The target was a glutathione S-transferase from the NPAAA clade, possibly a single domain of it: MEFFLYDGERQERAIKESLETLRVIENQSGLSEKMFISGNTIGLADIALGWVAHILPVMEEIVGVKFITIDAFPNLHSWMKNFLEIPAVKDNLPPHELLVEYYREKRKVFLAMAFHHHHHH

The starting binder was an antibody Fv with a heavy and a light chain: VH: EVQLVQSGAEVKKPGESLKISCQAFGYEFFDYLTEWIRQMPGQGLEWIGLILVFYGLSNYNENFKGQATLSADKSSSTAYLQWSSLKASDTAMYFCARLEFFFFFEIHFHYWGQGTMVTVSS VL: DVVMTQTPLSLPVTPGEPASISCTSGQSVKDSFLFSYLHWYLQKPGQSPKLLIYKVSNRASGVPDRFSGSGSGTDFTLKISRVEAEDVGVYFCSQTSLFSPTFGQGTKLEIK

Backbone model:
Amino acid sequence: MEFFLYDGERQERAIKESLETLRVIENQSGLSEKMFISGNTIGLADIALGWVAHILPVMEEIVGVKFITIDAFPNLHSWMKNFLEIPAVKDNLPPHELLVEYYREKRKVFLAMAFHHHHHH
Amino acid sequence: EVQLVQSGAEVKKPGESLKISCQAFGYEFFDYLTEWIRQMPGQGLEWIGLILVFYGLSNYNENFKGQATLSADKSSSTAYLQWSSLKASDTAMYFCARLEFFFFFEIHFHYWGQGTMVTVSS
Amino acid sequence: DVVMTQTPLSLPVTPGEPASISCTSGQSVKDSFLFSYLHWYLQKPGQSPKLLIYKVSNRASGVPDRFSGSGSGTDFTLKISRVEAEDVGVYFCSQTSLFSPTFGQGTKLEIK
């Protein structure tokens, strides 16, 4: 979230940390051999990670960064595809444009609040 | 301010069903997981399950599968716990909690509802 | 399910004295997934539990620095450097992992 909520050097550090965490998931979750983190069906870990499947692309678009590519994160990319095909997910996924607008406004509010706290006048 | 407001105490008979509510204030309900935990009299905490409100996906403690059902109403920012056939041993304080989920899994329960006391007696 | 065992279950303390609570998990908290974390909660009398320490050693907002957490693997400790009257209540450790979140039995801290 820090890469989404901040700008400048703090944002750059958050991008590096996010990539490191995604790399750990990519390499250590066992997804090369499983459809889901929890195995053949979703479990708590998949639900906890589930927002990565659709919210992370929205945040990437708003901030102008790209974390998850098939070349860099083939296992996570495959997992995202599998997660989005779950009937409950597919049937309840909001339109992409609405998500972008929602998170863009949320980011504006957060940045305005953070500037107020740091402003010296 | 972040707040979870639960429905009032209930007195039930064995075999009756339960539906208790947890209304969210001061945060984007859609963006968070809502969890349910119970505390039997004089005992510790038991996790019941969670709902990812965004998708309507739920995951349950194995001990409560077939008894507990989680749901949510996005428009009213309200989560629900339903229990299909109550037993006297289901007498407990029932809590909802917001799972603190920042990007990359800072998973902990920072905000809890006030609790709903459910008494099941003949 | 990952079993969390707390000791002691009852902890009478004289105000101003230190206190220590142990939490042992049946499996390593970090073994099975990078998302597994150990937390501590305080439930004061008549209240809901409140987060005290998250991710082993990080104090939640508003928690005094007399509270500290430590540990790794299966063994974790909550310490209170000087107990105050407001610290009475039941302390729970909790793990969040691939499996269902689980809680220790609780440690009732009381003033003697």
């Amino acid at each position: 979230m820090e890469f989404f909520l901040y700008d400048g050097e703090r944002q750059e550090r958050a991008i590096k940390e996010s990539l490191e965490t995604l790399r750990v998931i990519e390499n250590q979750s066992g997804l090369s051999e499983k459809m889901f983190i929890s195995g053949n069906t979703i479990g708590l870990a998949d639900i906890a990670l589930g927002w990565v499947a659709h919210i992370l692309p929205v945040m990437e678009e708003i901030v102008g960064v790209k974390f998850i590519t098939i070349d860099a994160f083939p296992n996570l990319h495959s997992w995202m595809k599998n997660f989005l095909e779950i009937p409950a997910v597919k049937d309840n996924l909001p339109p992409h444009e609405l998500l972008v607008e929602y998170y863009r406004e949320k980011r504006k509010v957060f940045l305005a609040m953070a500037f107020h706290h740091h402003h010296h006048h | 301010e972040v707040q979870l407001v639960q429905s009032g105490a209930e007195v039930k008979k064995p075999g009756e069903s339960l539906k208790i509510s947890c209304q969210a204030f001061g945060y984007e309900f859609f963006d968070y997981l809502t969890e349910w935990i119970r505390q039997m009299p004089g005992q510790g905490l038991e996790w019941i399950g969670l709902i990812l409100v965004f998708y309507g996906l739920s995951n349950y403690n194995e001990n409560f599968k077939g008894q507990a059902t989680l749901s949510a109403d996005k428009s009213s920012s309200t989560a629900y716990l339903q229990w299909s056939s109550l037993k006297a041993s289901d007498t407990a304080m029932y809590f909802c909690a917001r799972l603190e989920f920042f990007f990359f899994f800072e998973i902990h329960f920072h905000y809890w509802g006030q609790g709903t006391m459910v008494t099941v007696s003949s | 399910d990952v079993v969390m065992t707390q000791t002691p279950l009852s902890l009478p303390v004289t105000p101003g004295e230190p206190a220590s609570i142990s939490c042992t998990s049946g499996q390593s908290v970090k073994d099975s997934f990078l998302f597994s974390y150990l937390h501590w909660y305080l439930q004061k009398p008549g209240q809901s539990p409140k987060l005290l320490i998250y991710k082993v050693s990080n104090r939640a907002s508003g928690v005094p620095d007399r509270f500290s957490g430590s540990g790794s693997g299966t063994d974790f400790t909550l310490k209170i450097s000087r107990v105050e009257a407001e610290d009475v209540g039941v302390y729970f450790c909790s793990q969040t992992s691939l499996f269902s979140p689980t809680f220790g039995q609780g440690t009732k801290l009381e003033i003697k």

The site was a largely helical surface where nonpolar target residues such as Leu44, Ile47, Ala48 and Trp51 lay near polar ones such as His54, Tyr102 and Lys106. All three heavy-chain CDR loops reached it, as did light CDR-L1. Residues are numbered sequentially along each chain, and binder residues are marked heavy or light. Every structure and every shift in binding described here was predicted, and none was measured. Each variant was compared with the template, the best design up to that point.

The first variant changed heavy valine 53 to proline, phenylalanine 54 to glycine and phenylalanine 104 to proline, and it scored below the template. Heavy Val53 had made no steady contact, but heavy Phe54 had packed against target His54, Leu93, Pro94 and Leu99, and heavy Phe104 against target Ser18, Thr21 and Leu22. The variant could not be placed confidently. Either the lost rings or the altered backbone flexibility could have been responsible.

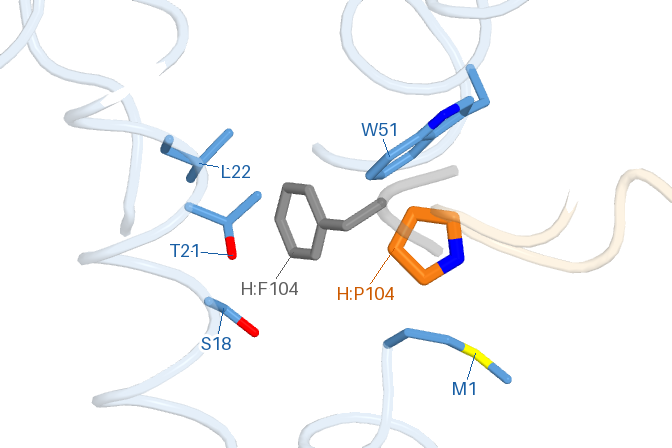
Heavy phenylalanine 104 to proline near target Ser18, Thr21 and Leu22, with the old side chain gray, the new one orange and target residues blue. In every panel, a dashed line is a polar contact in that particular model; the text follows the consensus of the predictions, so the two can differ.

Changing heavy phenylalanine 102 to glutamate was computed to be unfavorable. This CDR-H3 ring had no steady target contact, yet the model became uncertain without it. Lost contacts did not explain the result, although a charge may have been poorly tolerated in such a nonpolar loop.

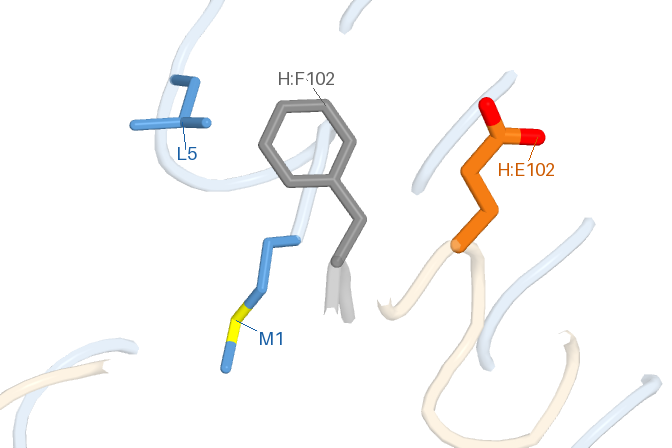
Heavy phenylalanine 102 to glutamate, with target Met1 and Leu5.

Heavy glutamate 28 to threonine, together with heavy phenylalanine 54 to aspartate, scored below the template. The variant replaced a hydrogen-bond partner of target Tyr102 and put a carboxylate where a ring had rested on target Leu93, Pro94 and Leu99. No reliable pose emerged. Burying that charge would plausibly be costly, but the two changes were not separated.

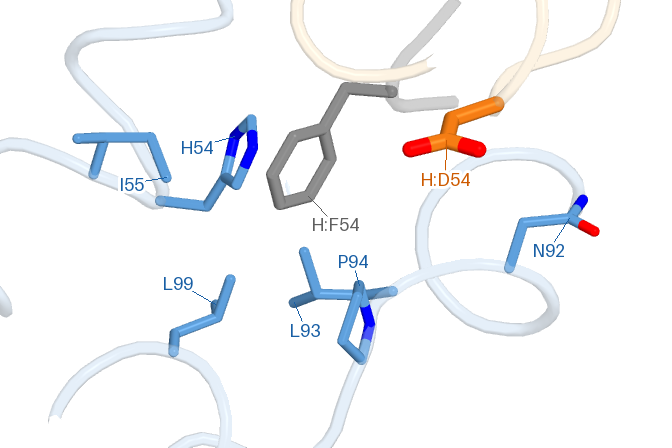
Heavy phenylalanine 54 to aspartate among target His54, Leu93, Pro94 and Leu99.

Light serine 100 to valine scored about level with the template and was not kept. The serine, in CDR-L3, had only grazed target Leu44, and the valine found no steady partner, so its added nonpolar surface apparently went unused.

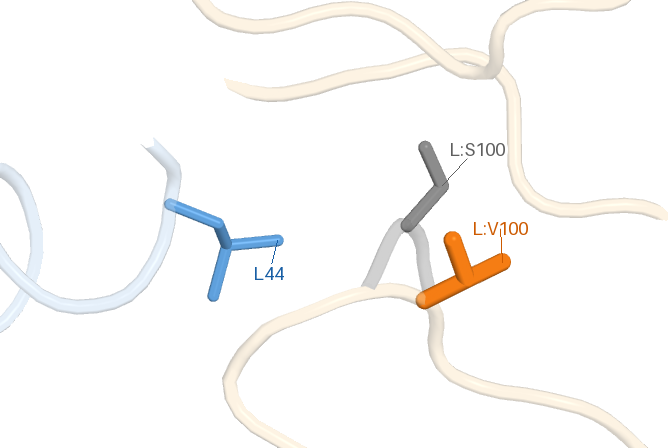
Light serine 100 to valine beside target Leu44.

A variant combining heavy glutamate 28 to proline, heavy leucine 57 to tyrosine and light leucine 34 to isoleucine was computed to be unfavorable. All the original residues had touched the target: heavy Glu28 at Tyr102, heavy Leu57 at Ile42 and Phe83, and light Leu34 at Val24 and Ile25. The new arrangement was too uncertain to show which change mattered.

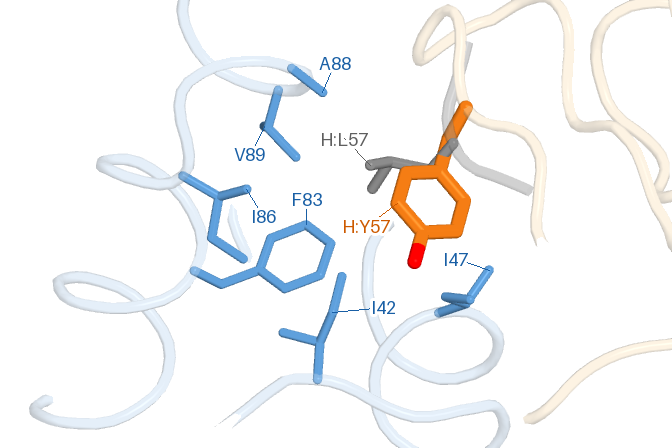
Heavy leucine 57 to tyrosine near target Ile42, Ile47 and Phe83.

Heavy phenylalanine 104 to isoleucine with heavy phenylalanine 105 to glycine was computed to be roughly neutral, and the template stayed. The isoleucine held on to target Ser18 but not Thr21 or Leu22, while the glycine gave up a faint touch on target Trp51. Heavy Trp47 gained packing on target Leu44, whereas heavy Asp31 stopped packing on target Tyr103 and light Phe33 left target Ile37. In this pose, the two CDR-H3 rings seemed dispensable.

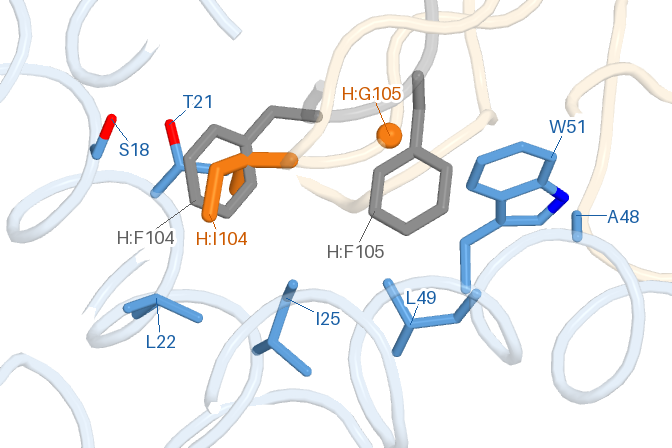
Heavy phenylalanine 104 to isoleucine and phenylalanine 105 to glycine, with target Ser18, Thr21, Leu22 and Trp51.

Heavy aspartate 31 to proline, phenylalanine 54 to glycine and tyrosine 55 to phenylalanine together scored above the template and were carried forward. The pose shifted. Heavy Asp31 had hydrogen-bonded to target Tyr103 and formed a salt bridge with target Lys106, whereas the proline packed on target His54 and Ile55. Heavy Phe55, lacking the hydroxyl, made no hydrogen bond to target His54, but still lay against that residue and target Val89, and exchanged target Phe83 for Asn92 and Leu93. Heavy Gly54 merely brushed target Asn92, and heavy Glu28 lost its bond to target Tyr102. Nonpolar packing in the new pose seemed to outweigh the lost polar bonds, though no single change could be credited.

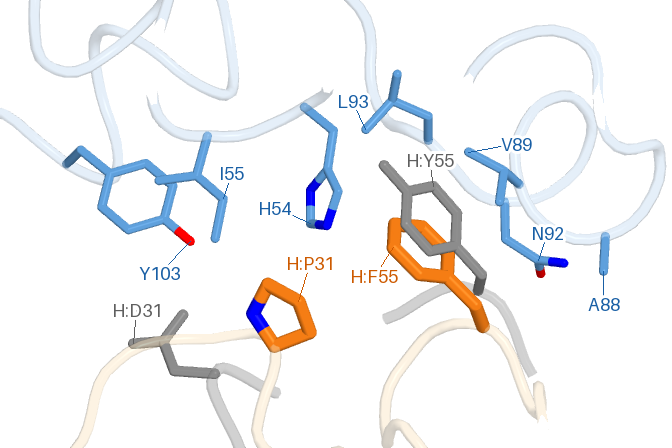
Heavy tyrosine 55 to phenylalanine and aspartate 31 to proline, with target His54, Ile55, Val89, Leu93 and Tyr103.

Heavy phenylalanine 55 to asparagine, light phenylalanine 33 to tryptophan and light serine 97 to valine, made together, scored far below the new template. A small amide replaced the ring on target His54, Val89, Asn92 and Leu93, and a bulkier ring replaced the one on target Ile25, Gln28 and Ser29. Light Ser97 had hardly reached target Leu44. With no trustworthy pose, lost packing and crowding both remained possible causes.

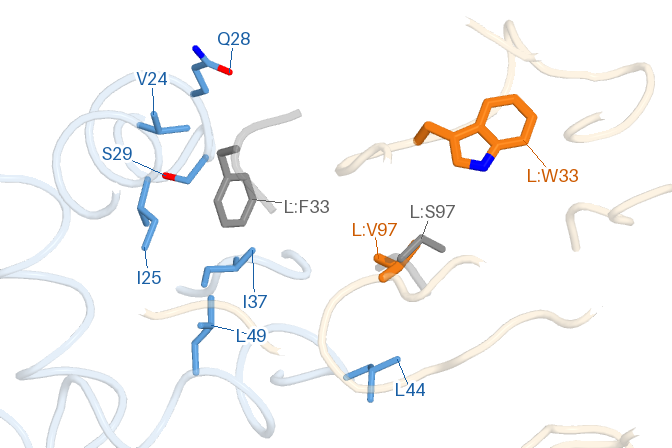
Light phenylalanine 33 to tryptophan and serine 97 to valine, laid onto the template's pose, with target Ile25, Gln28, Ser29 and Leu44.

Changing heavy glycine 54 back to phenylalanine was computed to be favorable, and this became the template. Like the glycine, the ring only skimmed target Asn92. The gains appeared in CDR-H1, where heavy Glu28 formed a backbone hydrogen bond with target Lys106 and heavy Phe30 packed on target Met1 and Ile55. The benefit therefore looked indirect, perhaps arising from a less flexible CDR-H2.

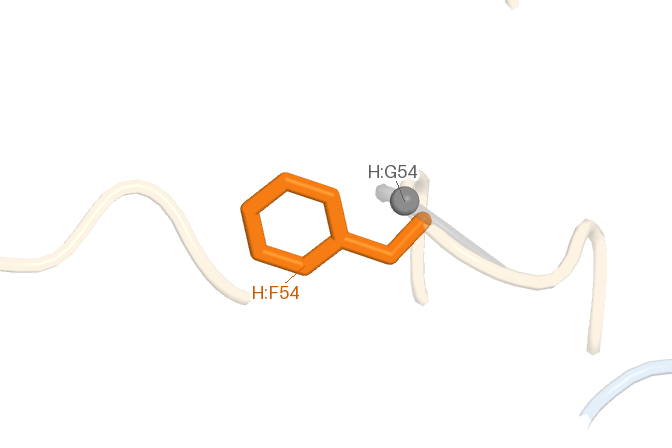
Heavy glycine 54 to phenylalanine, with no target residue close enough to be drawn.

The variant with heavy glutamate 28 to proline, phenylalanine 30 to valine and asparagine 59 to alanine scored above the template and replaced it. The pose moved again. Heavy Pro28 lost the bond to target Lys106, and heavy Val30 packed on target Leu99 and Tyr102, where the larger ring had used Met1, Trp51 and Ile55. Heavy Ala59 kept the asparagine's contact with target Leu44. Elsewhere, heavy Pro31 reached target Pro94, heavy Phe101 reached target Met59, and heavy Glu100 formed a salt bridge with target Lys106, while heavy Phe29 left target Phe4, Leu5 and Lys106. Compact side chains may have let CDR-H1 settle differently, but the gain belonged to the combination.

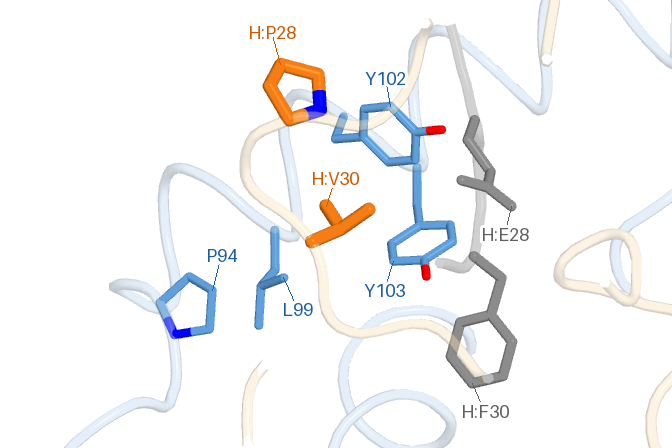
Heavy phenylalanine 30 to valine and glutamate 28 to proline, with the old binder laid onto the new pose near target Leu99 and Tyr102.

Heavy valine 30 to threonine, heavy phenylalanine 103 to glutamine and light phenylalanine 99 to leucine were jointly computed to be unfavorable. The threonine hydrogen-bonded to target Tyr102 in place of the valine's packing. The glutamine lost target Leu5 and only grazed Met1. Light Phe99 had covered target Leu44, Ala45, Ala48 and Leu49, but the leucine scarcely reached Leu44. The pose shifted, undoing the recent contacts with target Pro94, Met59 and Lys106. New packing on target Ile47, Ser18 and Ala45 apparently did not compensate.

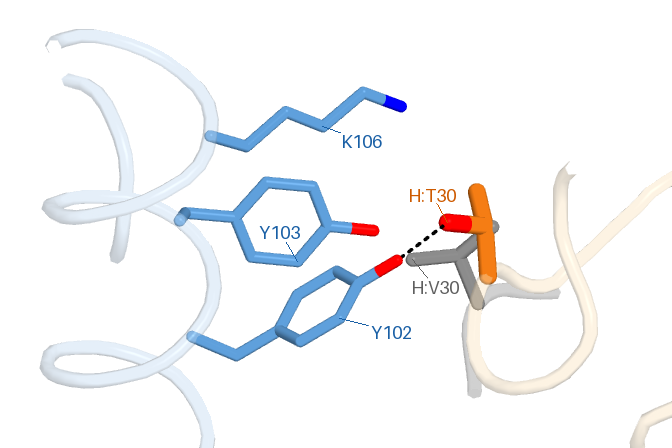
Heavy valine 30 to threonine, with the old binder laid onto the new pose near target Tyr102, Tyr103 and Lys106.

Heavy phenylalanine 29 to tyrosine with heavy isoleucine 107 to phenylalanine scored above the template, and both were kept. Heavy Tyr29 stayed peripheral, brushing target Pro94 and Leu98 instead of Pro94 and Leu99. Heavy Phe107 packed on target Ala48, whose small side chain can leave room for a ring, where the isoleucine had made no steady contact. Heavy Leu52 also gained target Ile47 and heavy Phe104 gained target Ile55, while the salt bridge from heavy Glu100 disappeared. Broader nonpolar packing was the likely advantage, although neither change was tested alone.

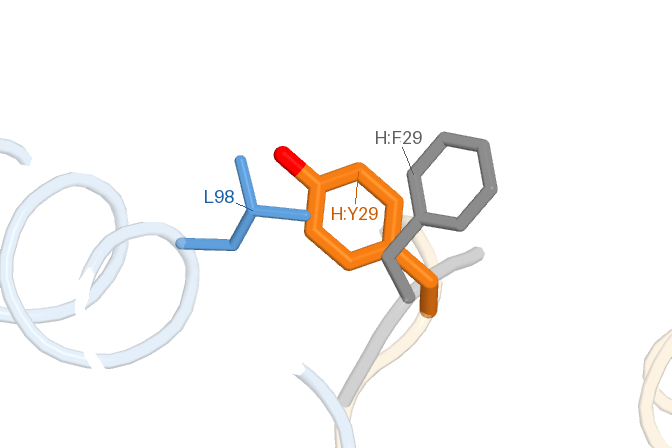
Heavy phenylalanine 29 to tyrosine beside target Leu98.

On its own, heavy leucine 57 to tryptophan was computed to be strongly unfavorable. The leucine had fitted against target Ile42 and Ile47, and the tryptophan variant had no dependable pose. Since both side chains are hydrophobic, size or shape was the probable obstacle.

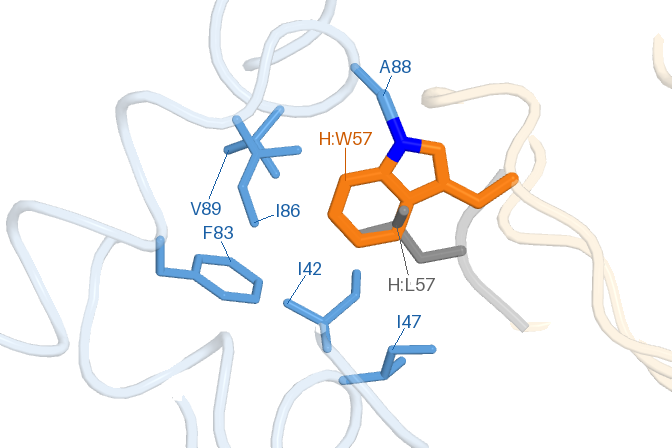
Heavy leucine 57 to tryptophan near target Ile42, Ile47 and Phe83.

Heavy proline 28 to phenylalanine, leucine 57 to isoleucine and phenylalanine 103 to valine together scored below the template. Heavy Pro28 packed on target Tyr102 in this template, and the phenylalanine lost that contact. Heavy Ile57 kept target Ile42 and Ile47 and added Ala88, while heavy position 103 traded a slight touch on target Glu2 for one on Met1. Losing the proline may have mattered, but the contacts did not settle the cause.

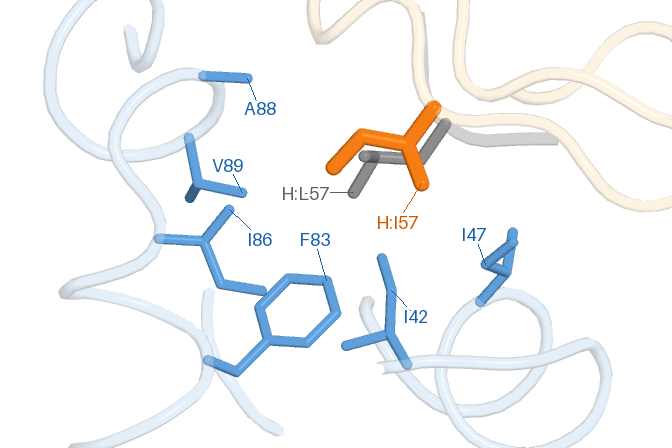
Heavy leucine 57 to isoleucine with target Ile42, Ile47 and Ala88.

Combining heavy tyrosine 29 to phenylalanine, phenylalanine 54 to glycine and glutamate 100 to proline was computed to be very unfavorable, and the pose was left in doubt. Heavy Phe54 had by then come to rest on target Pro94, whereas heavy Tyr29 was marginal and heavy Glu100 had no steady contact. The result agreed with the earlier preference for phenylalanine over glycine at heavy 54, though the proline could also have distorted CDR-H3.

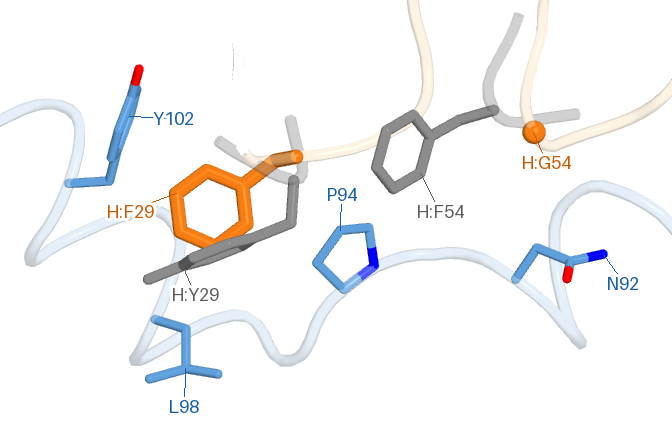
Heavy phenylalanine 54 to glycine and tyrosine 29 to phenylalanine, with target Asn92, Pro94 and Leu98.

Heavy tyrosine 27 to valine, leucine 57 to asparagine and glutamate 100 to arginine scored far below the template. Heavy Tyr27 had lightly touched target Tyr102, and heavy Leu57 had packed on target Ile42 and Ile47. No credible placement was found. An amide would suit those isoleucines poorly, and an arginine might repel target Lys106, but neither explanation was isolated.

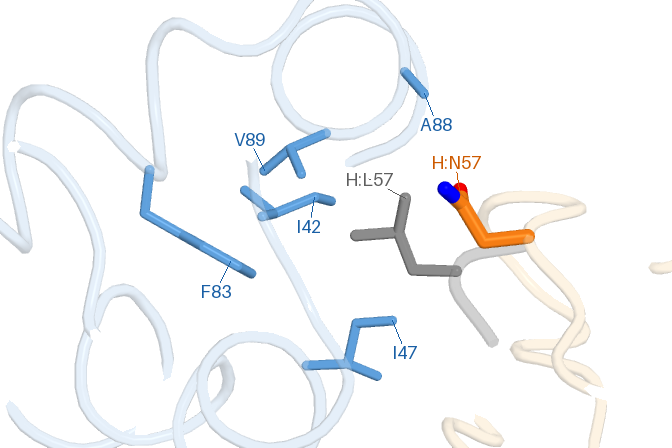
Heavy leucine 57 to asparagine near target Ile42 and Ile47.

The best design overall was the template that introduced heavy Tyr29 and Phe107: VH: EVQLVQSGAEVKKPGESLKISCQAFGYPYVPYLTEWIRQMPGQGLEWIGLILVFFGLSAYNENFKGQATLSADKSSSTAYLQWSSLKASDTAMYFCARLEFFFFFEFHFHYWGQGTMVTVSS VL: DVVMTQTPLSLPVTPGEPASISCTSGQSVKDSFLFSYLHWYLQKPGQSPKLLIYKVSNRASGVPDRFSGSGSGTDFTLKISRVEAEDVGVYFCSQTSLFSPTFGQGTKLEIK

It also carried heavy Pro28, Val30, Pro31, Phe55 and Ala59, with heavy Phe54 restored and the light chain unchanged. It scored far above the starting design, and its interface was predicted with confidence.

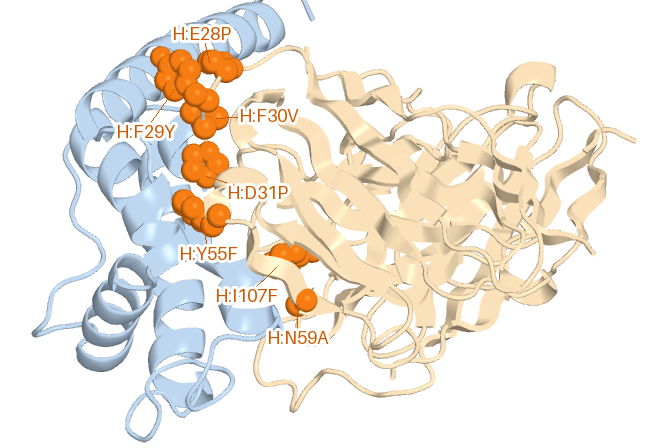
The whole final complex, with the target pale blue, the binder pale orange and side chains that differ from the start shown as orange spheres.

The predictions favored a broad, mostly nonpolar interface. Target Leu44, Ile47 and Ala48 formed its center, covered by heavy Trp47, Leu50, Leu52, Ala59 and Phe107 and by light Phe99. Next to them, target Ile42 and Ile47 suited a medium-sized aliphatic residue at heavy 57, where no variant replacing leucine improved the design. Phenylalanine served at heavy 55, against target His54, Val89 and Leu93, and at heavy 54, against target Pro94. Compact heavy Pro28, Val30 and Pro31 met the surface around target Pro94, Leu99 and Tyr102. In CDR-H3, heavy Phe102 lay on target Phe4, Leu5 and Phe110, and heavy Phe104 and Phe105 on target Trp51, while light Phe33, Leu34 and Phe35 covered the target helix from Thr21 to Ser29.

Framework heavy Lys74 hydrogen-bonded to target Asn92, but the design advanced despite losing its salt bridges to target Lys106. The clearest things to avoid, according to the predictions, were tryptophan at heavy 57, glutamate at heavy 102 and glycine at heavy 54. More tentatively, because the evidence came from combined changes, they also argued against shrinking light Phe99 or putting polar side chains at heavy 30, 54, 55 or 57.